# Designing a minibinder against Vibrio cholerae thiol peroxidase

The target is thiol peroxidase from Vibrio cholerae serotype O1.

Target sequence: MTVTFQNNPVSISGSFPKVGDRLPSFTLCGADLNDLNNEDFKGKKIVMSIFPSIDTPVCSKSVKVLQNALMTRSDTVLLCVSADLPFAMSRFCTEHAVANVTNASFFREPAFTERFGVNLNEGALRGLAARAVIVADEFGVITHSELVNEITNEPDYDRILMSL

Starting binder, the first template: GKTELERAKELLEKLEKYMEELEEAEKNGDKEKMKETLKKFRKDNIAYKGVDVFEGIDELSDKELAQDVRIARLLYVALKKYYKKLQ

Predicted structure:
């Protein structure tokens, strides 16, 4: 399966989940270096924003847009997922006054990208995640499933918000 | 100080005017007016509690500008829904 980076093909591996599936099991590293898993978000809607790195302009913009759009929704968690170390994600949030996100890293759980079908297999971005947004309802059922074809493009914010 | 309801209402009144301006500017193909109005939106959104979403407005391509105008509408709609819940 292929996405693009700056219009050049990049192979991805794994199986990207679909609307109607249950959100796959995950173990990710939270900001306090403790593990986060599905049970930590039981009863909440989840907007899982997956991206290559918080240190790129498109990733940082999308986190800011989603944080602003969701900051008034107490029933919803914005879960930001990347290979970044938790320290870098926390620094981003402090520097940009981003307060209402949960940062989660797969730096010590690299199998995450295969499990979620977002593993970049080749080239300079090898080992990072493709850009994707998965929304799960309070029962863990996926209501939005978007693998962004061109990694440098923003996701479809309107469809993300409509799925909530 | 002001209540959350009062703050949300004040911002909504400003944003509604900006959304009307953006709609008219878009109809007329007036990209300069779109950027000007988006800058006002940016300032008031930051002041309310938001983070700065709309960086580099003057450097946006036509496609990027259209996207940021769509983001502005989406943020306005989200705040409008929130205000209705506060009432």

Every structure and binding effect described here is a computational prediction, not a measurement.

## Helix 3 and the end of helix 2

Problem: After changing binder leucine 74 to isoleucine, does the design bind more or less avidly?

Solution: Apparently neither; predicted binding is unchanged, and the template stays. In helix 3, Leu74 rests against target Tyr157, Asp158 and Leu161, whereas isoleucine keeps only Tyr157. New contacts from binder Leu79 and Tyr82 to target Met71 may compensate.

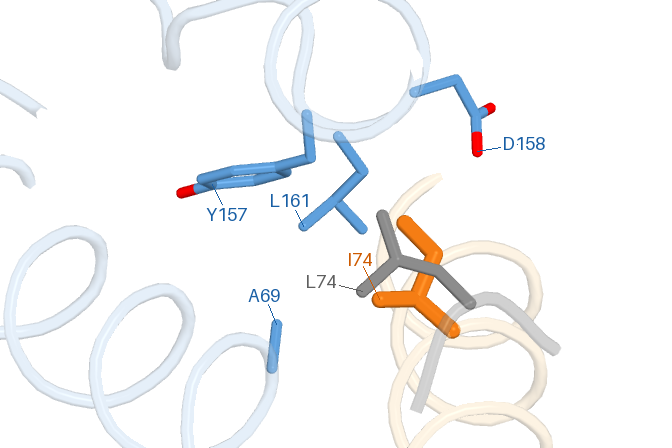
Leucine 74 to isoleucine near target Tyr157, Asp158 and Leu161, with the old side chain gray, the new orange and the target blue. Only one of the repeated predictions is pictured each time, with dashes for its possible hydrogen bonds; the text counts only contacts that most of the models share.

Problem: Does changing tyrosine 48 to phenylalanine and valine 51 to threonine leave the target more firmly bound?

Solution: Yes, more firmly by prediction, and this becomes the template. Position 48, in helix 2, lets go of target Met71. In the loop, Thr51 still touches target Lys64 but trades valine's other contacts for hydrogen bonds to Gln67 and the Ala97 backbone. Binder Asn45 and Lys49 also gain hydrogen bonds to target Asn68. Neither substitution can be credited alone.

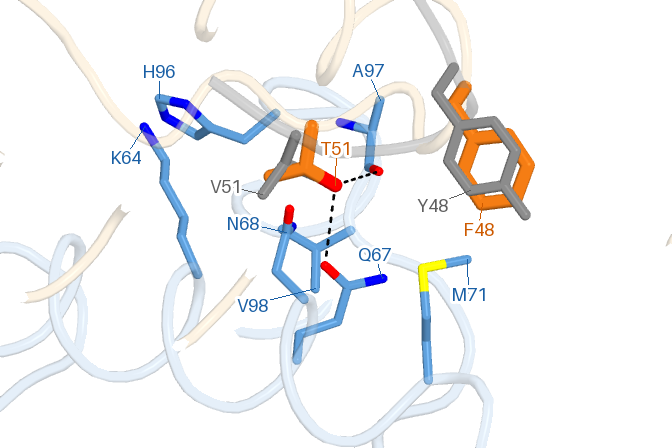
Tyrosine 48 to phenylalanine and valine 51 to threonine, with target Gln67, Met71 and Ala97.

Problem: Does changing lysine 49 to phenylalanine, threonine 51 to valine and alanine 78 to aspartate weaken binding?

Solution: No, it slightly strengthens predicted binding, and all three carry forward. Phe49 gives up a hydrogen bond but spreads across target Asn68, Met71 and now Thr72. Val51 likewise exchanges hydrogen bonds for packing. In helix 3, where alanine only grazes target Ala69, Asp78 forms a salt bridge with Arg73.

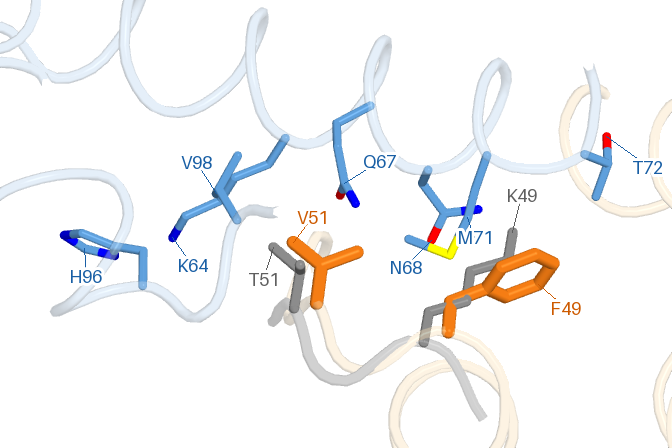
Lysine 49 to phenylalanine and threonine 51 to valine, with target Lys64, Asn68 and Met71.

Problem: After changing phenylalanine 49 to isoleucine and tyrosine 82 to glutamine, is binding more or less avid?

Solution: Less avid, the prediction suggests, so the template stays. Ile49 no longer reaches target Thr72, although Gln82 keeps that neighbor and adds Arg73. Binder Val51 slips off target Gln67 and Asn68. Losing either broad aromatic ring could be responsible.

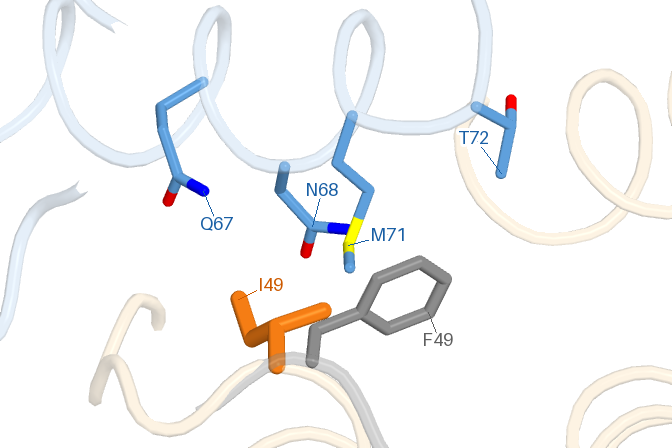
Phenylalanine 49 to isoleucine, with target Asn68, Met71 and Thr72.

## The middle of helix 3 and its surroundings

Problem: Does changing leucine 75 to phenylalanine give a firmer hold than the template's?

Solution: Yes, a slightly firmer modelled hold, making this the template. Leucine touches target Asn68 and Ala69; the larger ring also reaches Val65, plausibly burying more nonpolar surface. Binder Asp52 gains a backbone hydrogen bond to target Lys64.

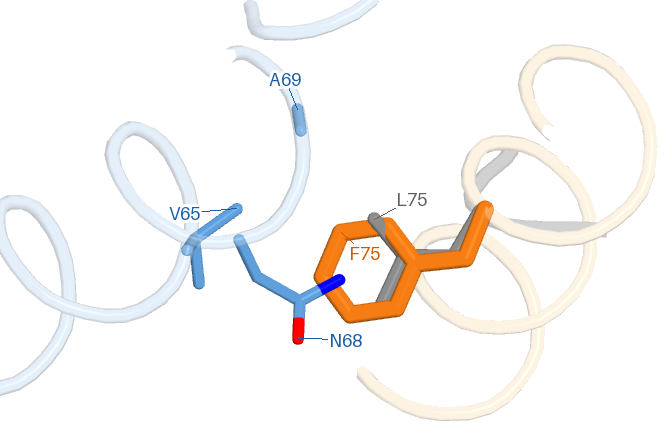
Leucine 75 to phenylalanine, with target Val65, Asn68 and Ala69.

Problem: Does changing isoleucine 57 to glutamate, phenylalanine 75 to leucine and aspartate 78 to asparagine weaken binding?

Solution: No, predicted binding looks unaffected, and the template stands. Leu75 loses target Val65, and Asn78 swaps the Arg73 salt bridge for a hydrogen bond to the target's Ala69 backbone. In the loop, Glu57 newly pairs with target Lys61.

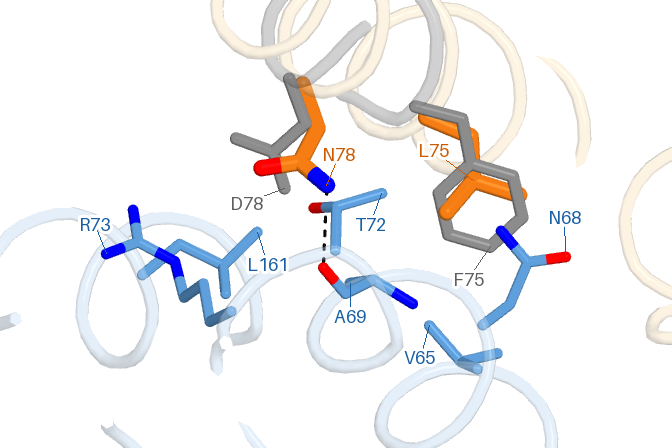
Phenylalanine 75 to leucine and aspartate 78 to asparagine, with target Val65, Ala69 and Arg73.

Problem: After changing alanine 47 to aspartate, phenylalanine 48 to tyrosine and leucine 79 to glutamine, does the design bind more or less avidly?

Solution: Less avidly, as computed, so none is kept. These positions make no lasting target contact before or after, so contacts explain little, though binder Phe75 loses target Ala69. The more polar side chains may unsettle the binder's own helices.

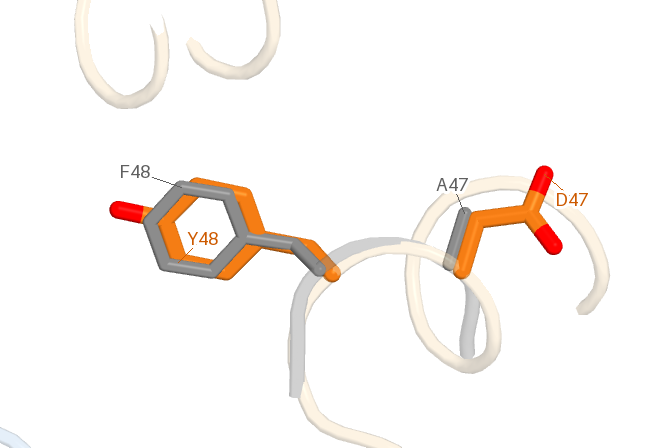
Alanine 47 to aspartate and phenylalanine 48 to tyrosine, with no target residue near enough to draw.

Problem: Does changing phenylalanine 49 to asparagine, valine 53 to methionine and leucine 74 to glutamate hold the target more firmly?

Solution: No, far less firmly by prediction, and the template stays. The binder cannot be placed reliably, so its new contacts are unknown. In the template, Phe49 covers target Asn68 and Met71, Val53 meets Lys64, Val65 and Asn68, and Leu74 lies against Tyr157 and Asp158. Lost packing, crowding by methionine, or repulsion between glutamate and target Asp158 could each contribute.

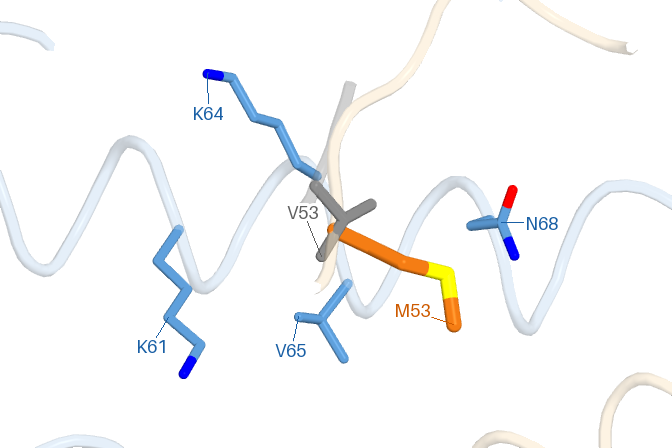
Valine 53 to methionine, with target Lys64, Val65 and Asn68.

## The charged rim and neighboring packing

Problem: Does changing glutamine 67 to glutamate in the binder weaken binding?

Solution: No, computed binding looks unaffected; the template stays. This helix 3 glutamine only brushes target Glu154 and Tyr157. Glutamate brings a like charge near Glu154, perhaps tolerated because water screens the interface's edge.

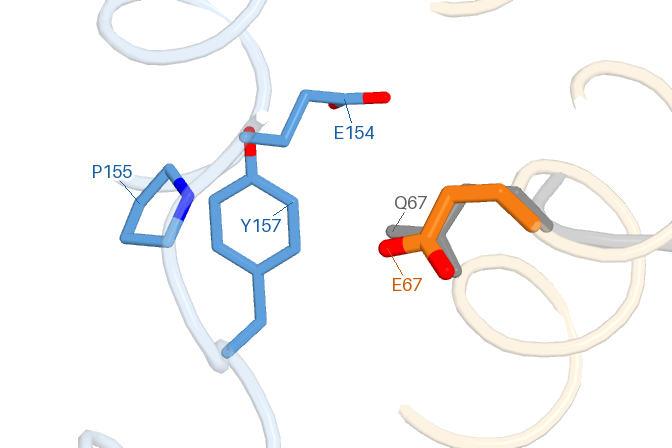
Binder glutamine 67 to glutamate, with target Glu154 and Tyr157.

Problem: After changing leucine 74 to isoleucine and aspartate 78 to asparagine, is binding more or less avid?

Solution: Less avid in the prediction, so both are dropped. Ile74 shifts from target Tyr157 and Asp158 to Leu161, while Asn78 leaves target Arg73 for Ala69. Binder Asn45 and Phe49 also lose target Asn68, suggesting that the disturbance spreads across the interface.

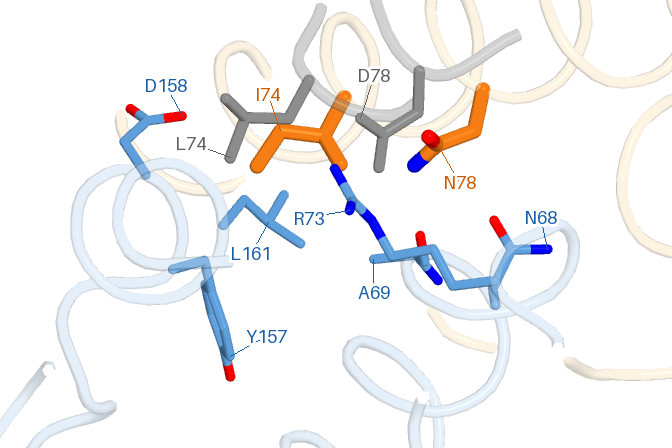
Leucine 74 to isoleucine and aspartate 78 to asparagine, with target Arg73, Tyr157 and Leu161.

Problem: Does changing phenylalanine 75 to leucine and aspartate 78 to asparagine leave the target more firmly bound?

Solution: No, about as firmly in the model, and the template remains. Contacts with target Val65 and Arg73 again give way to a hydrogen bond with the Ala69 backbone. The earlier design containing this pair therefore seems to owe little to its Glu57.

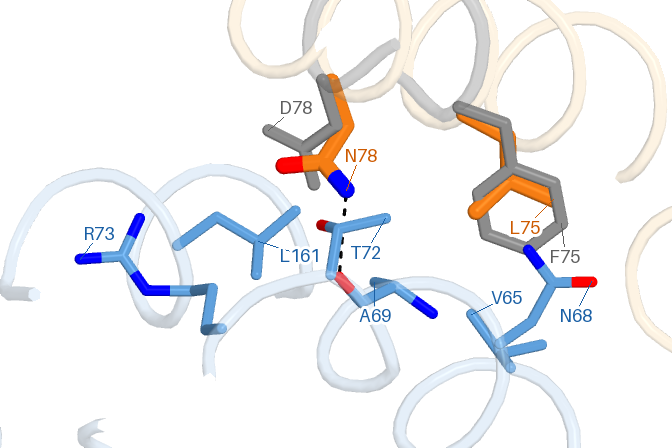
Phenylalanine 75 to leucine and aspartate 78 to asparagine, with target Val65, Ala69 and Arg73.

Problem: Does changing binder glutamate 55 to aspartate and glutamine 67 to glutamate weaken binding?

Solution: No, predicted binding holds level, and neither is adopted. The shorter Asp55 still reaches from the loop to pair with target Lys64. Glu67 again approaches target Glu154, while binder Arg70 gains a salt bridge with target Asp156.

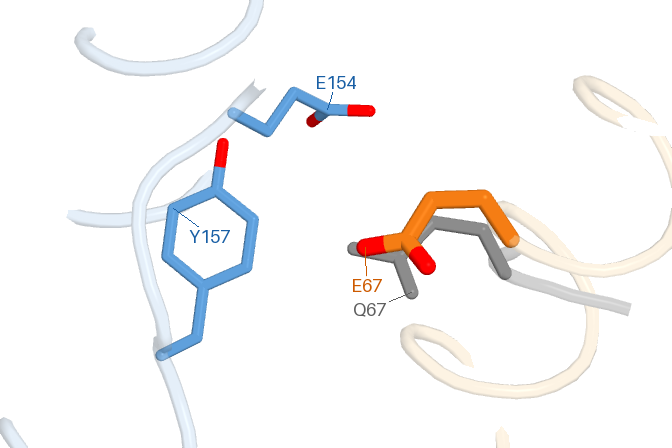
Binder glutamine 67 to glutamate, with target Glu154 and Tyr157.

Problem: After changing only aspartate 78 to asparagine, does the design bind more or less avidly?

Solution: Apparently neither, as modelled, so the template stays. The neutral amide replaces the salt bridge to target Arg73 with a hydrogen bond to the Ala69 backbone, suggesting that this charge pair is dispensable.

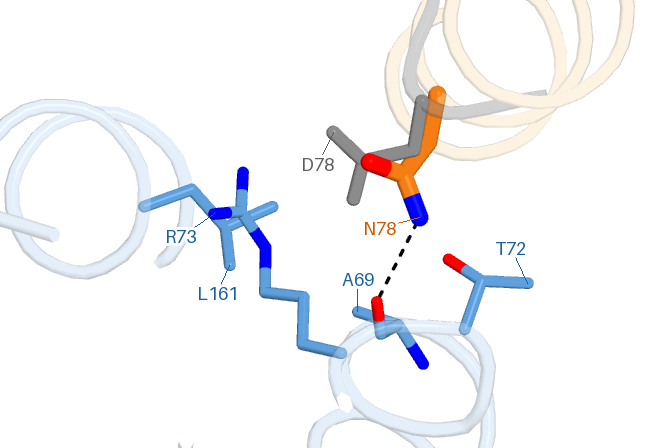
Aspartate 78 to asparagine, with target Ala69 and Arg73.

Problem: Does changing glutamate 55 to leucine, aspartate 68 to glutamate and phenylalanine 75 to isoleucine give a firmer hold?

Solution: No, a far looser predicted hold, and none carries forward. Leu55 cannot keep the salt bridge to target Lys64. Glu68 still pairs with target Lys61 but nears the like-charged Glu154. Ile75 loses target Val65 and Ala69 and scarcely reaches Asn68, and binder Val53 loses packing too. No single substitution can be blamed.

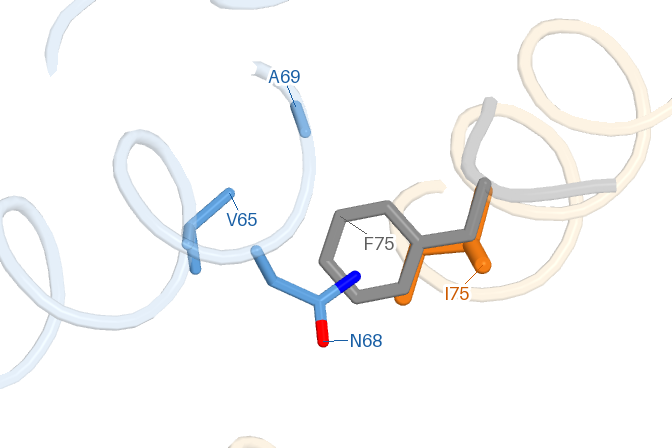
Phenylalanine 75 to isoleucine, with target Val65, Asn68 and Ala69.

Problem: Does changing aspartate 78 to leucine weaken binding?

Solution: No, computed binding looks unaffected, and the template stands. Leucine abandons target Arg73 and settles against Ala69 and Leu161, so nonpolar packing seems able to replace the salt bridge.

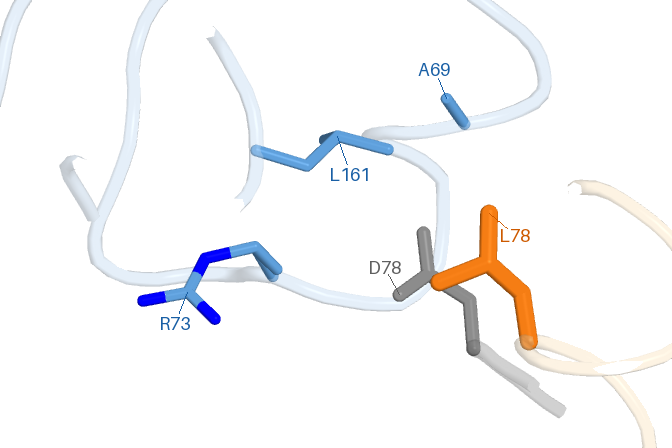
Aspartate 78 to leucine, with target Ala69, Arg73 and Leu161.

## The loop and the face of helix 3

Problem: After changing valine 51 to serine and aspartate 78 to asparagine, is binding more or less avid?

Solution: Far less avid, by prediction; the template stays. Ser51 still touches target Lys64 but replaces packing against Asn68 with a hydrogen bond, and binder Val53 loses target Val65 and Asn68. Asn78 again trades target Arg73 for Ala69, which is tolerated alone, so suspicion falls on serine or the combination. Since threonine is accepted at 51, a branched shape may matter more than polarity.

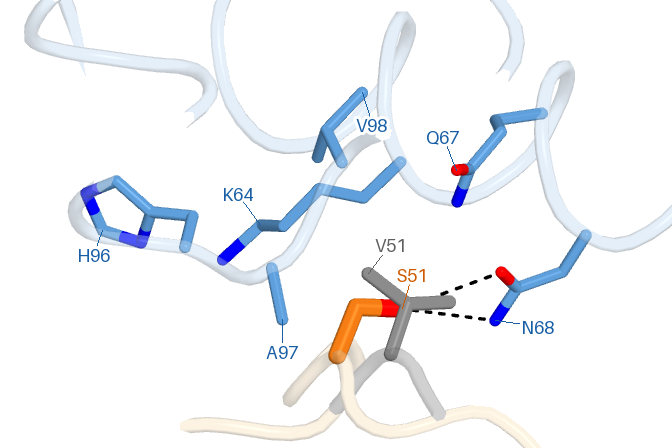
Valine 51 to serine, with target Lys64, Gln67 and Asn68.

Problem: Does changing isoleucine 71 to tyrosine and aspartate 78 to tryptophan leave the target more firmly bound?

Solution: No, far less firmly as computed, and both are discarded. In the template, Ile71 nestles against target Val65 and Tyr157, and Asp78 pairs with target Arg73. No dependable arrangement emerges for the new complex; either bulky ring might keep helix 3 from seating.

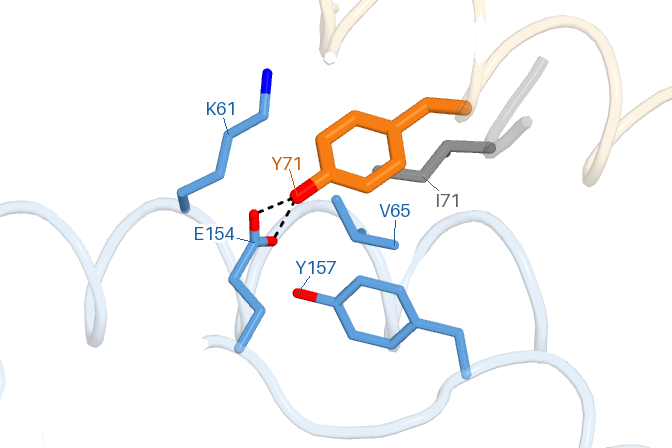
Isoleucine 71 to tyrosine, with target Val65 and Tyr157.

Problem: Does changing only leucine 74 to isoleucine weaken the present template's binding?

Solution: No, predicted binding looks unaffected, and leucine stays. Isoleucine preserves the contacts with target Tyr157 and Asp158. Ile74 and Asn78 are thus each tolerated alone, although together they lower predicted binding.

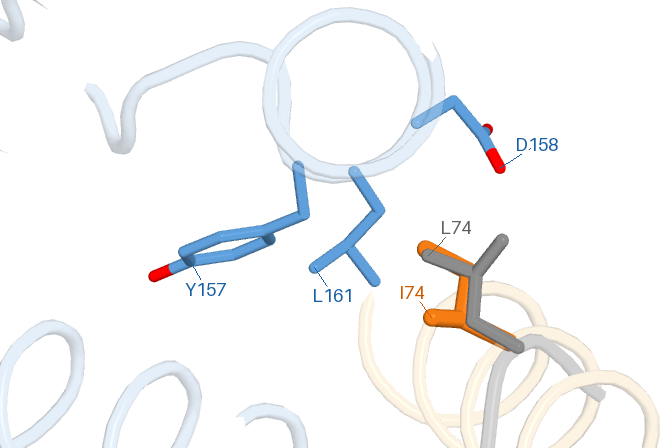
Leucine 74 to isoleucine, with target Tyr157, Asp158 and Leu161.

## The whole interface

The best design carries tyrosine 48 to phenylalanine, lysine 49 to phenylalanine, leucine 75 to phenylalanine and alanine 78 to aspartate. It is predicted to bind far better than the starting binder, with a confidently modelled interface.

Final sequence: GKTELERAKELLEKLEKYMEELEEAEKNGDKEKMKETLKKFRKDNIAFFGVDVFEGIDELSDKELAQDVRIARLFYVDLKKYYKKLQ

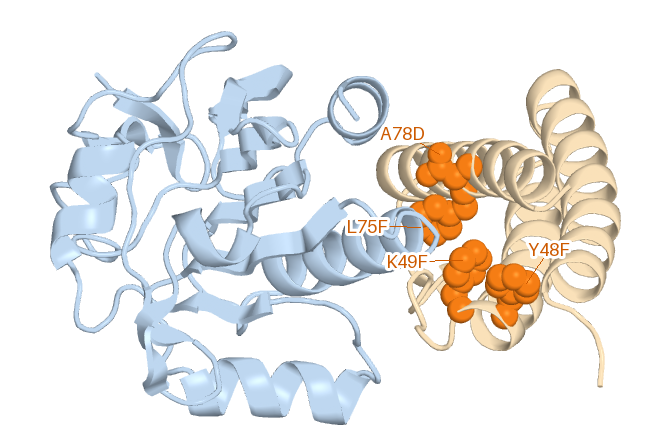
The final complex, with the target pale blue, the binder pale orange and side chains that differ from the start as orange spheres.

The predictions favor a binder that covers the target helix around Lys64, Val65 and Asn68, plus nearby Tyr157, with well-fitted nonpolar side chains. On the binder, that means valines at 51 and 53, isoleucine at 71, leucine or isoleucine at 74, and phenylalanines at 49 and 75, the latter only slightly ahead of leucine. Evidence for 49, 51, 53 and 71 comes solely from combined substitutions.

Around this core, binder Glu55, Asp68 and Arg70 complement target Lys64, Lys61 and Asp158, respectively, and binder Asn45 hydrogen-bonds to target Asn68. Binder position 78 accepts aspartate, asparagine or leucine. The predictions disfavor designs that shrink core side chains to small polar ones, put large rings at both 71 and 78, or make 47, 48 and 79 more polar together. They also caution against assuming that individually harmless substitutions stay harmless in combination.